The target is a putative type I site-specific deoxyribonuclease specificity subunit from the Terrabacteria group, or possibly one domain of it.

Target sequence: MSGYYLLRKGEFAYNKSTSVDSPWGAIKRLTQYEKGCVSTLYICFELLGADPDYLVTYYETNRWYKAVQMIAAEGARNHGLLNIAPDDFFETTLSVPPSAAEQQKVGNFFSRLDDLITLHQRKLELLRNIKKSLLDKMFV

Starting binder sequence: SAIVDAYIARFREEAAEAGYSEEEVDGLTEAFARLVRILAESGRVSPDELRELAEQAYSAVRIIGRLNQ

All complexes here are computer models, so every binding outcome is predicted rather than measured.

## Design 1: F32H

Each edit is made on the parent, the best design so far, which is initially the starting binder. F32H replaces a helix 2 phenylalanine that only grazes target L134. Predicted affinity is about the same, and the parent is kept. Histidine makes equally little contact, suggesting that this position contributes little to the interface.

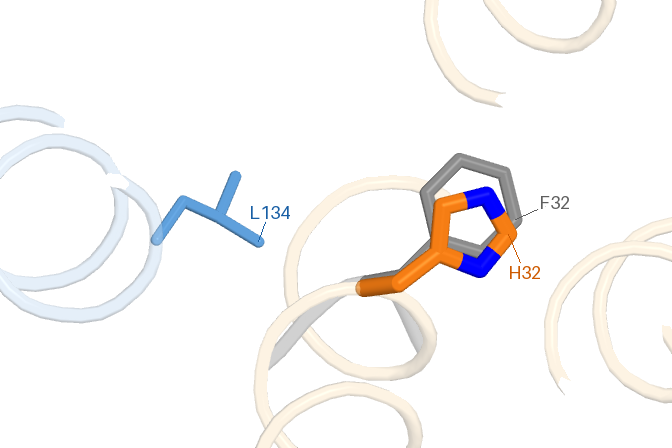
F32H beside target L134, with the old side chain in gray, the new one in orange and the target in blue. Dashes in these pictures mark polar contacts in a single prediction; some don't hold up in repeat predictions, and the text doesn't count them.

## Design 2: Y20W

Y20W changes a binder loop tyrosine that rests against target M138 and V140 and hydrogen-bonds to the M138 backbone. Predicted affinity falls, and the edit is dropped. The variant cannot be placed reliably on the target. Tryptophan is bulkier and lacks the hydroxyl, so it probably cannot reproduce tyrosine's hydrogen-bond geometry.

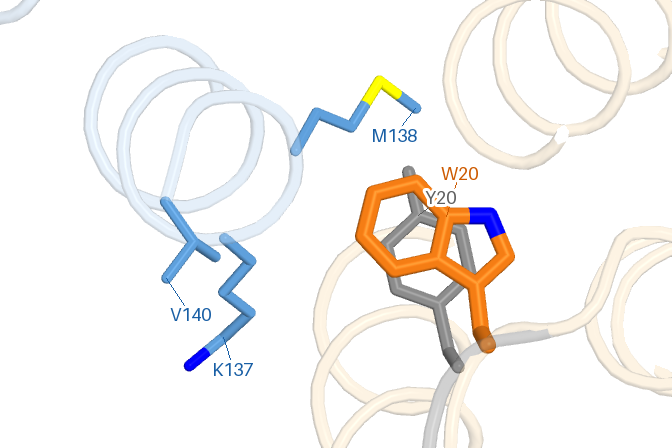
Y20W with target K137, M138 and V140.

## Design 3: I64K

In binder helix 3, I64K replaces an isoleucine nestled among target V106, M138 and F139. The calculation disfavors the edit, so I64 stays. No dependable binding arrangement emerges, plausibly because burying a charge among nonpolar side chains is costly.

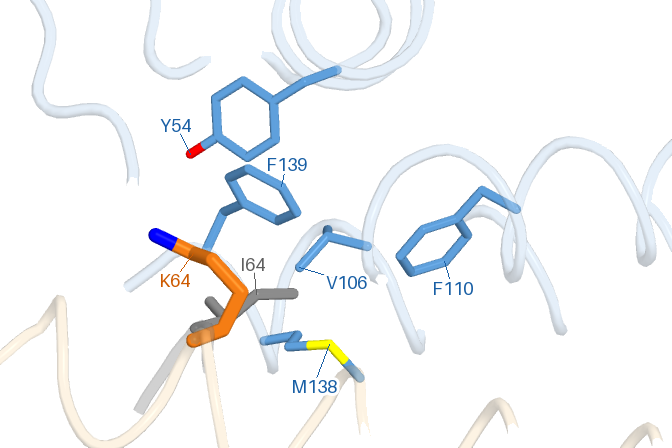
I64K with target Y54, V106, F110, M138 and F139.

## Design 4: R34Q

R34Q removes the charge from a binder helix 2 residue lying against target I130. The edit is expected neither to help nor to hurt, and the parent stands. Glutamine still meets I130, so the contact probably relies on side-chain carbons more than on charge.

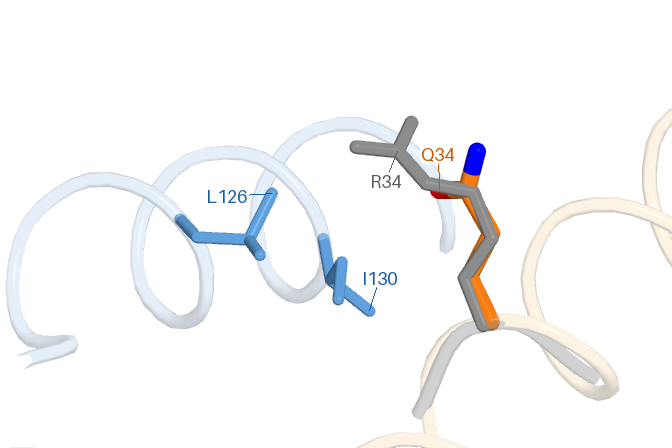
R34Q near target L126 and I130.

## Design 5: F11M

F11M exchanges the binder helix 1 ring that touches target M138 for a flexible chain. Predicted affinity holds level, and F11 is retained. Methionine makes no consistent target contact, while binder E24 and I38 gain contacts with target V140 and K123, respectively. These gains may offset the loss.

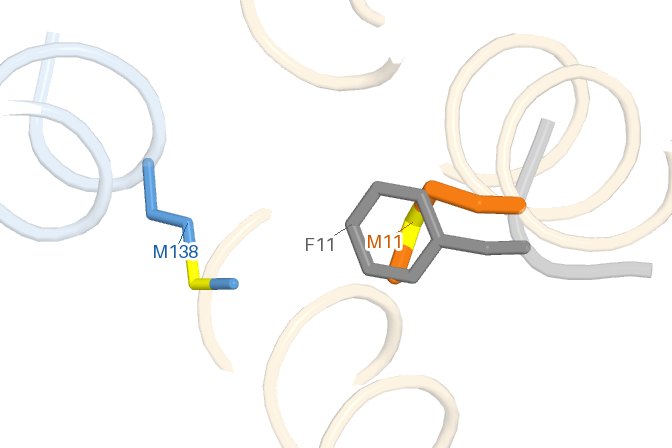
F11M beside target M138.

## Design 6: R44M

R44M alters a binder loop arginine that leans on target H120. By the model, the variant is about as likely to bind as the parent, which remains in place. Methionine preserves the contact, suggesting that charge is dispensable here, although binder L53 loses touch with target L116.

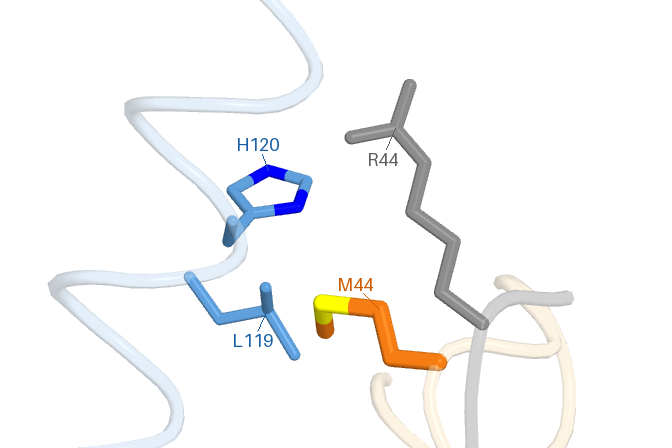
R44M with target L119 and H120.

## Design 7: A60E

A60E puts glutamate where a binder helix 3 alanine sits against target F109. Predicted affinity falls sharply, and the edit is discarded. The model finds no convincing placement for this binder. Alanine likely allows a close approach between helices that leaves no room for a longer, charged side chain.

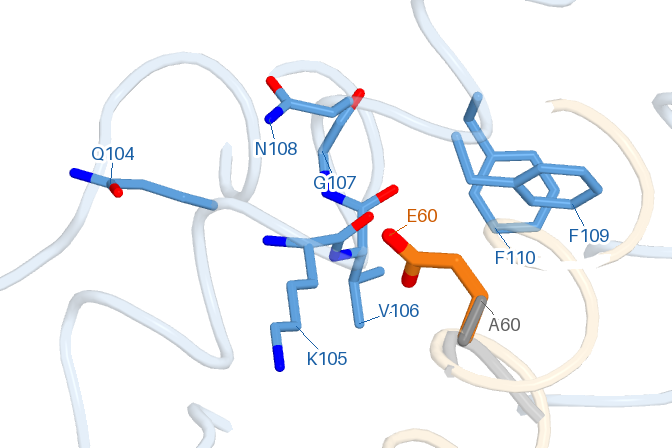
A60E, overlaid on the parent's pose, with target residues Q104 through F110.

## Design 8: A31L

A31L enlarges a binder helix 2 alanine that contacts target L134. The calculation shows no clear preference, so A31 stays. Leucine reaches target S133, L134 and K137, and binder I38 and S59 pick up target K123 and K105, respectively. However, binder L35 loses target I130. Added contacts need not raise predicted affinity.

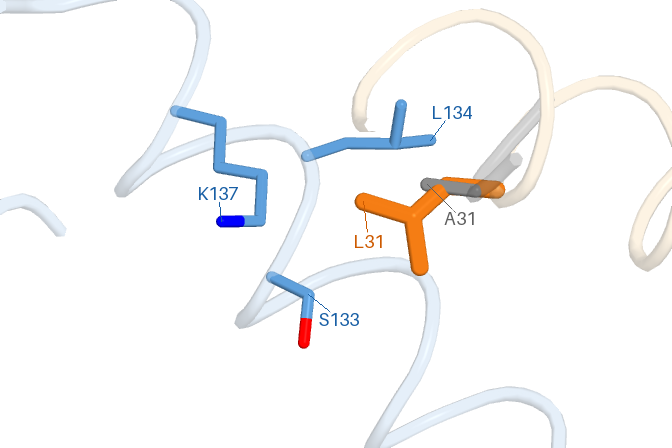
A31L with target S133, L134 and K137.

## Design 9: S42K

S42K lengthens a binder helix 2 serine that just brushes target H120. Predicted affinity is essentially unchanged, and the parent is kept. Lysine finds no lasting partner on the target and may simply remain in solvent.

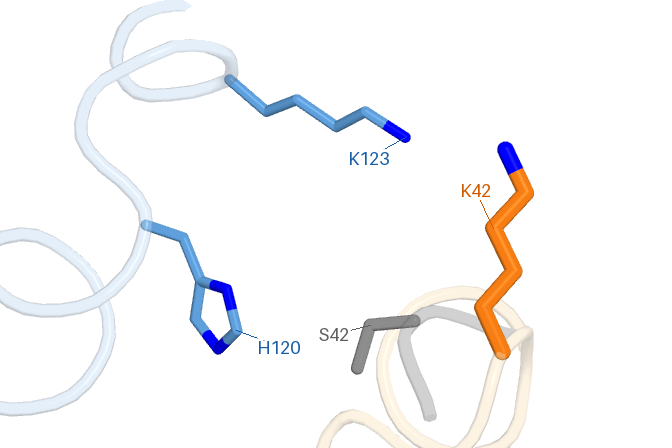
S42K near target H120 and K123.

## Design 10: I63M

I63M replaces a binder helix 3 isoleucine surrounded by target P97, E102, K105 and V106. The variant is expected to be a weaker binder and is set aside. Its position on the target is uncertain. Since both residues are hydrophobic, isoleucine's compact, branched shape may be what this site requires.

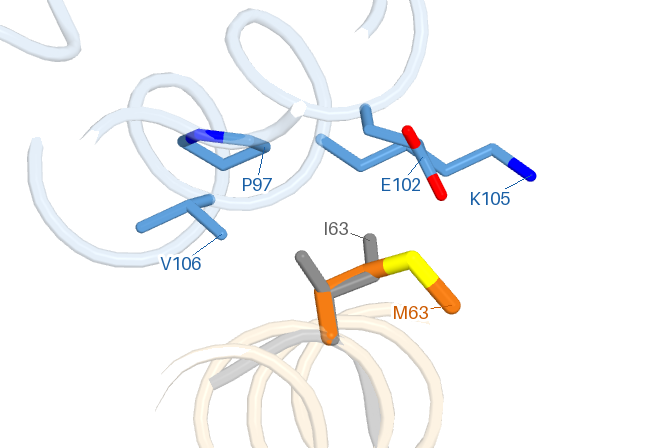
I63M with target P97, E102, K105 and V106.

## Design 11: L53F

L53F introduces a ring in binder helix 3, where leucine touches target F109, R112 and L116. Predicted affinity rises, and this design becomes the parent. Phenylalanine keeps F109 and L116 and trades R112 for L113, probably filling the hydrophobic surface more fully. Elsewhere, binder I38 gains target L127, and binder S42 settles against target H120 with a hydrogen bond, while binder L35 loses target I130.

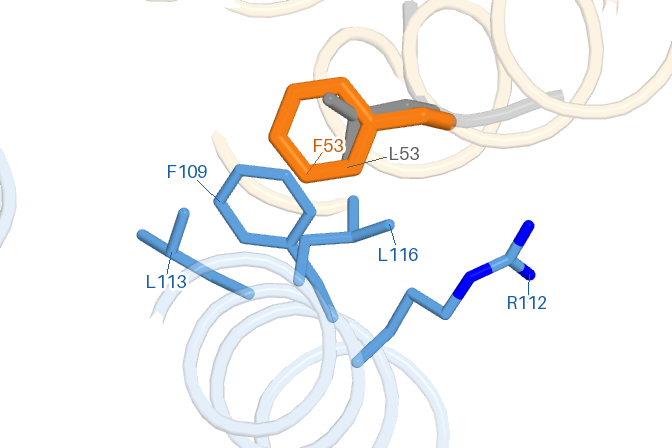
L53F with target F109, R112, L113 and L116.

## Design 12: R34Q

R34Q returns on the parent carrying F53, where binder R34 still contacts target I130. The calculation is again indifferent, and arginine stays. Glutamine maintains the contact, apparently an adequate substitute, while binder R44 shifts from target H120 to L119.

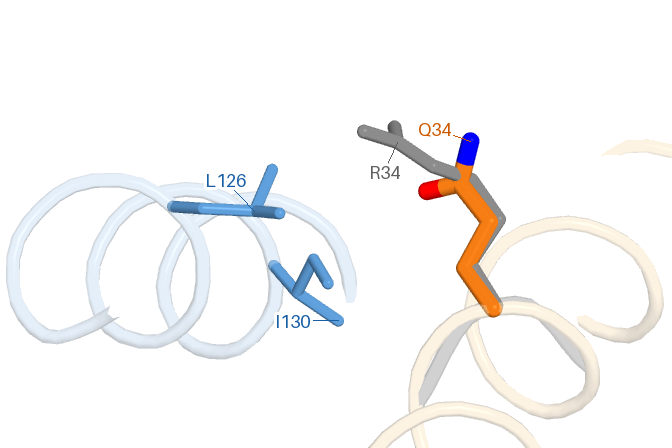
R34Q beside target L126 and I130.

## Design 13: E24D

E24D shortens an acidic side chain in binder helix 2 that only skims target V140. The edit is favored by the calculation and joins L53F in the new parent. Aspartate also makes only marginal contact with V140, and binder N68 loses a hydrogen bond to target R63. These contacts do not explain the gain.

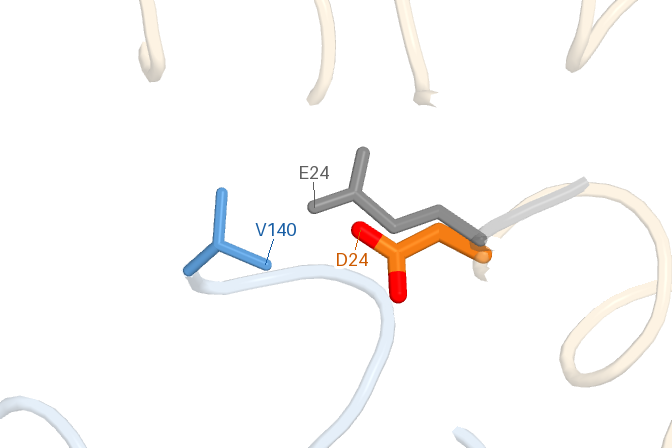
E24D beside target V140.

## Design 14: F53L

F53L restores the binder's original leucine in place of the ring touching target F109, L113 and L116. By the model, this design is far less likely to bind, so F53 stays. Leucine contacts R112 instead of L113. Binder I38 loses target L127 and binder S42 loses its hold on target H120, while binder L35 regains target I130. This reversal of design 11 supports the idea that the ring also helps seat helix 2.

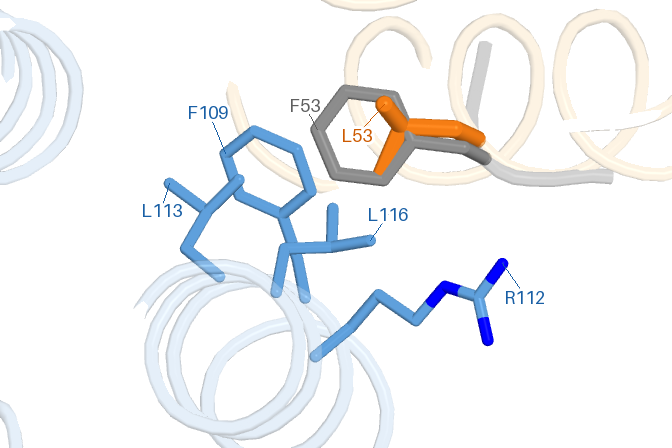
F53L with target F109, R112, L113 and L116.

## Design 15: L67F

Near the end of binder helix 3, L67F replaces a leucine lying along target loop residues S95, V96 and P97. The edit is expected to hurt and is not kept. Phenylalanine retains those contacts and adds target P98. Target V140 gains contact with binder Y20 but loses it with binder N68, hinting that the extra bulk displaces the helix tip.

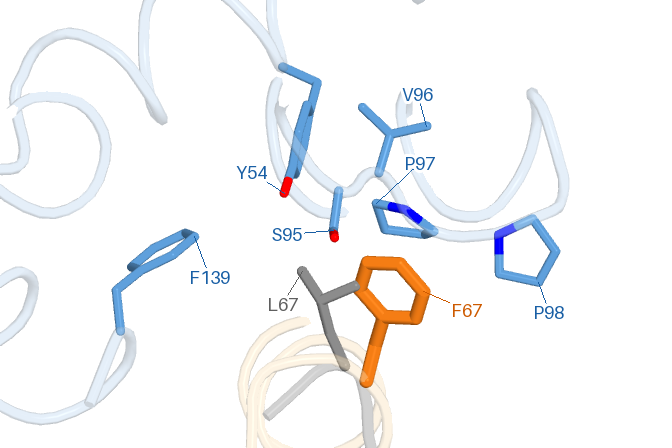
L67F with target Y54, S95 through P98, and F139.

## Design 16: R34Y

R34Y places an aromatic residue where the binder's helix 2 arginine meets target I130. The variant is expected to be a much weaker binder, and the parent stands. Tyrosine still touches I130, but binder S42 loses its contact and hydrogen bond with target H120, and a salt bridge between binder E49 and target R112 disappears. Since neutral glutamine is tolerated, the rigid ring is a likelier cause than the missing charge.

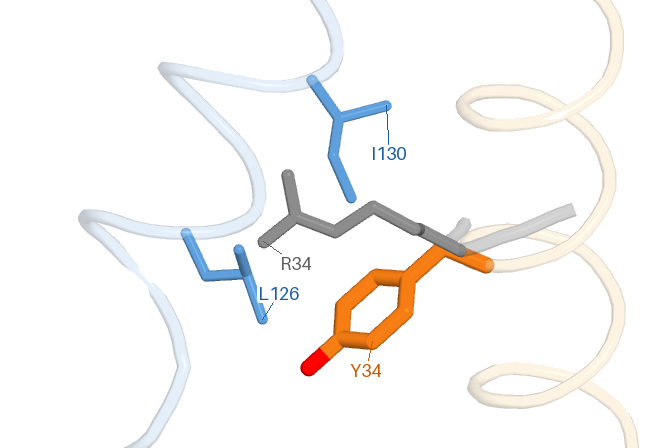
R34Y near target L126 and I130.

## Design 17: D24R

D24R lengthens the binder helix 2 side chain that grazes target V140 and reverses its charge. Predicted affinity rises, making this design the parent. Arginine hydrogen-bonds to the backbone of target D136 and K137 and lies against K137 and V140. Binder Y20 also gains contact with V140. Arginine probably helps by donating hydrogen bonds to backbone carbonyls, which neither charged aspartate nor glutamate can do.

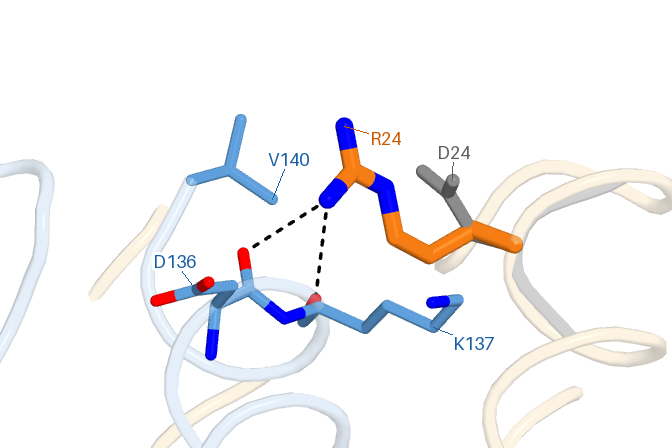
D24R with target D136, K137 and V140.

## Design 18: G27D

G27D adds an acidic side chain to binder helix 2, where glycine scarcely reaches target K137. Predicted affinity stays about level, and the edit is not carried forward. Aspartate lies against K137 and forms a salt bridge with it, but binder R24 loses its hydrogen bond to target D136 and its contact with V140. The gain and the losses may cancel.

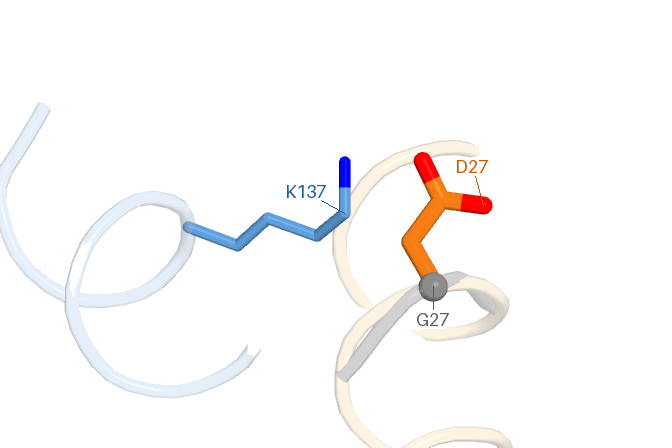
G27D beside target K137.

## What the predictions favor

The best design overall is design 17, which carries E24R/L53F relative to the start and is expected to be a much stronger binder.

Final binder sequence: SAIVDAYIARFREEAAEAGYSEERVDGLTEAFARLVRILAESGRVSPDELREFAEQAYSAVRIIGRLNQ

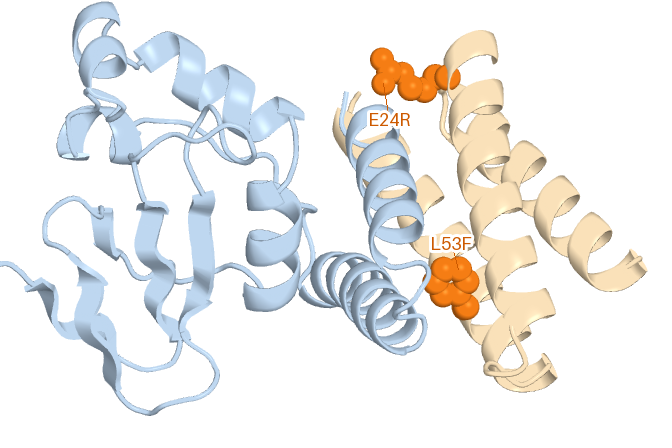
The final complex, with the target in pale blue, the binder in pale orange and the E24R/L53F side chains as orange spheres.

The predictions favor a hydrophobic binder face fitted closely to the target's helices. Binder position 53 does better with phenylalanine than leucine against target F109, L113 and L116. Further along helix 3, the preferred residues are small alanine at 60, branched isoleucine at 63 and 64, and leucine at 67. Binder L28, L35, I38 and L39 extend this face in the model, though no edit tests them.

Around the target's C-terminal end, the predictions favor side chains that hydrogen-bond to its backbone: tyrosine at binder position 20 and arginine at 24. Binder positions 11, 27, 31, 32, 42 and 44 tolerate the substitutions tried without clear benefit, and position 34 accepts flexible arginine or glutamine. The changes to avoid in the binder, by these calculations, are long charged side chains at 60 and 64, methionine at 63, tryptophan at 20, and aromatic bulk at 34 and 67.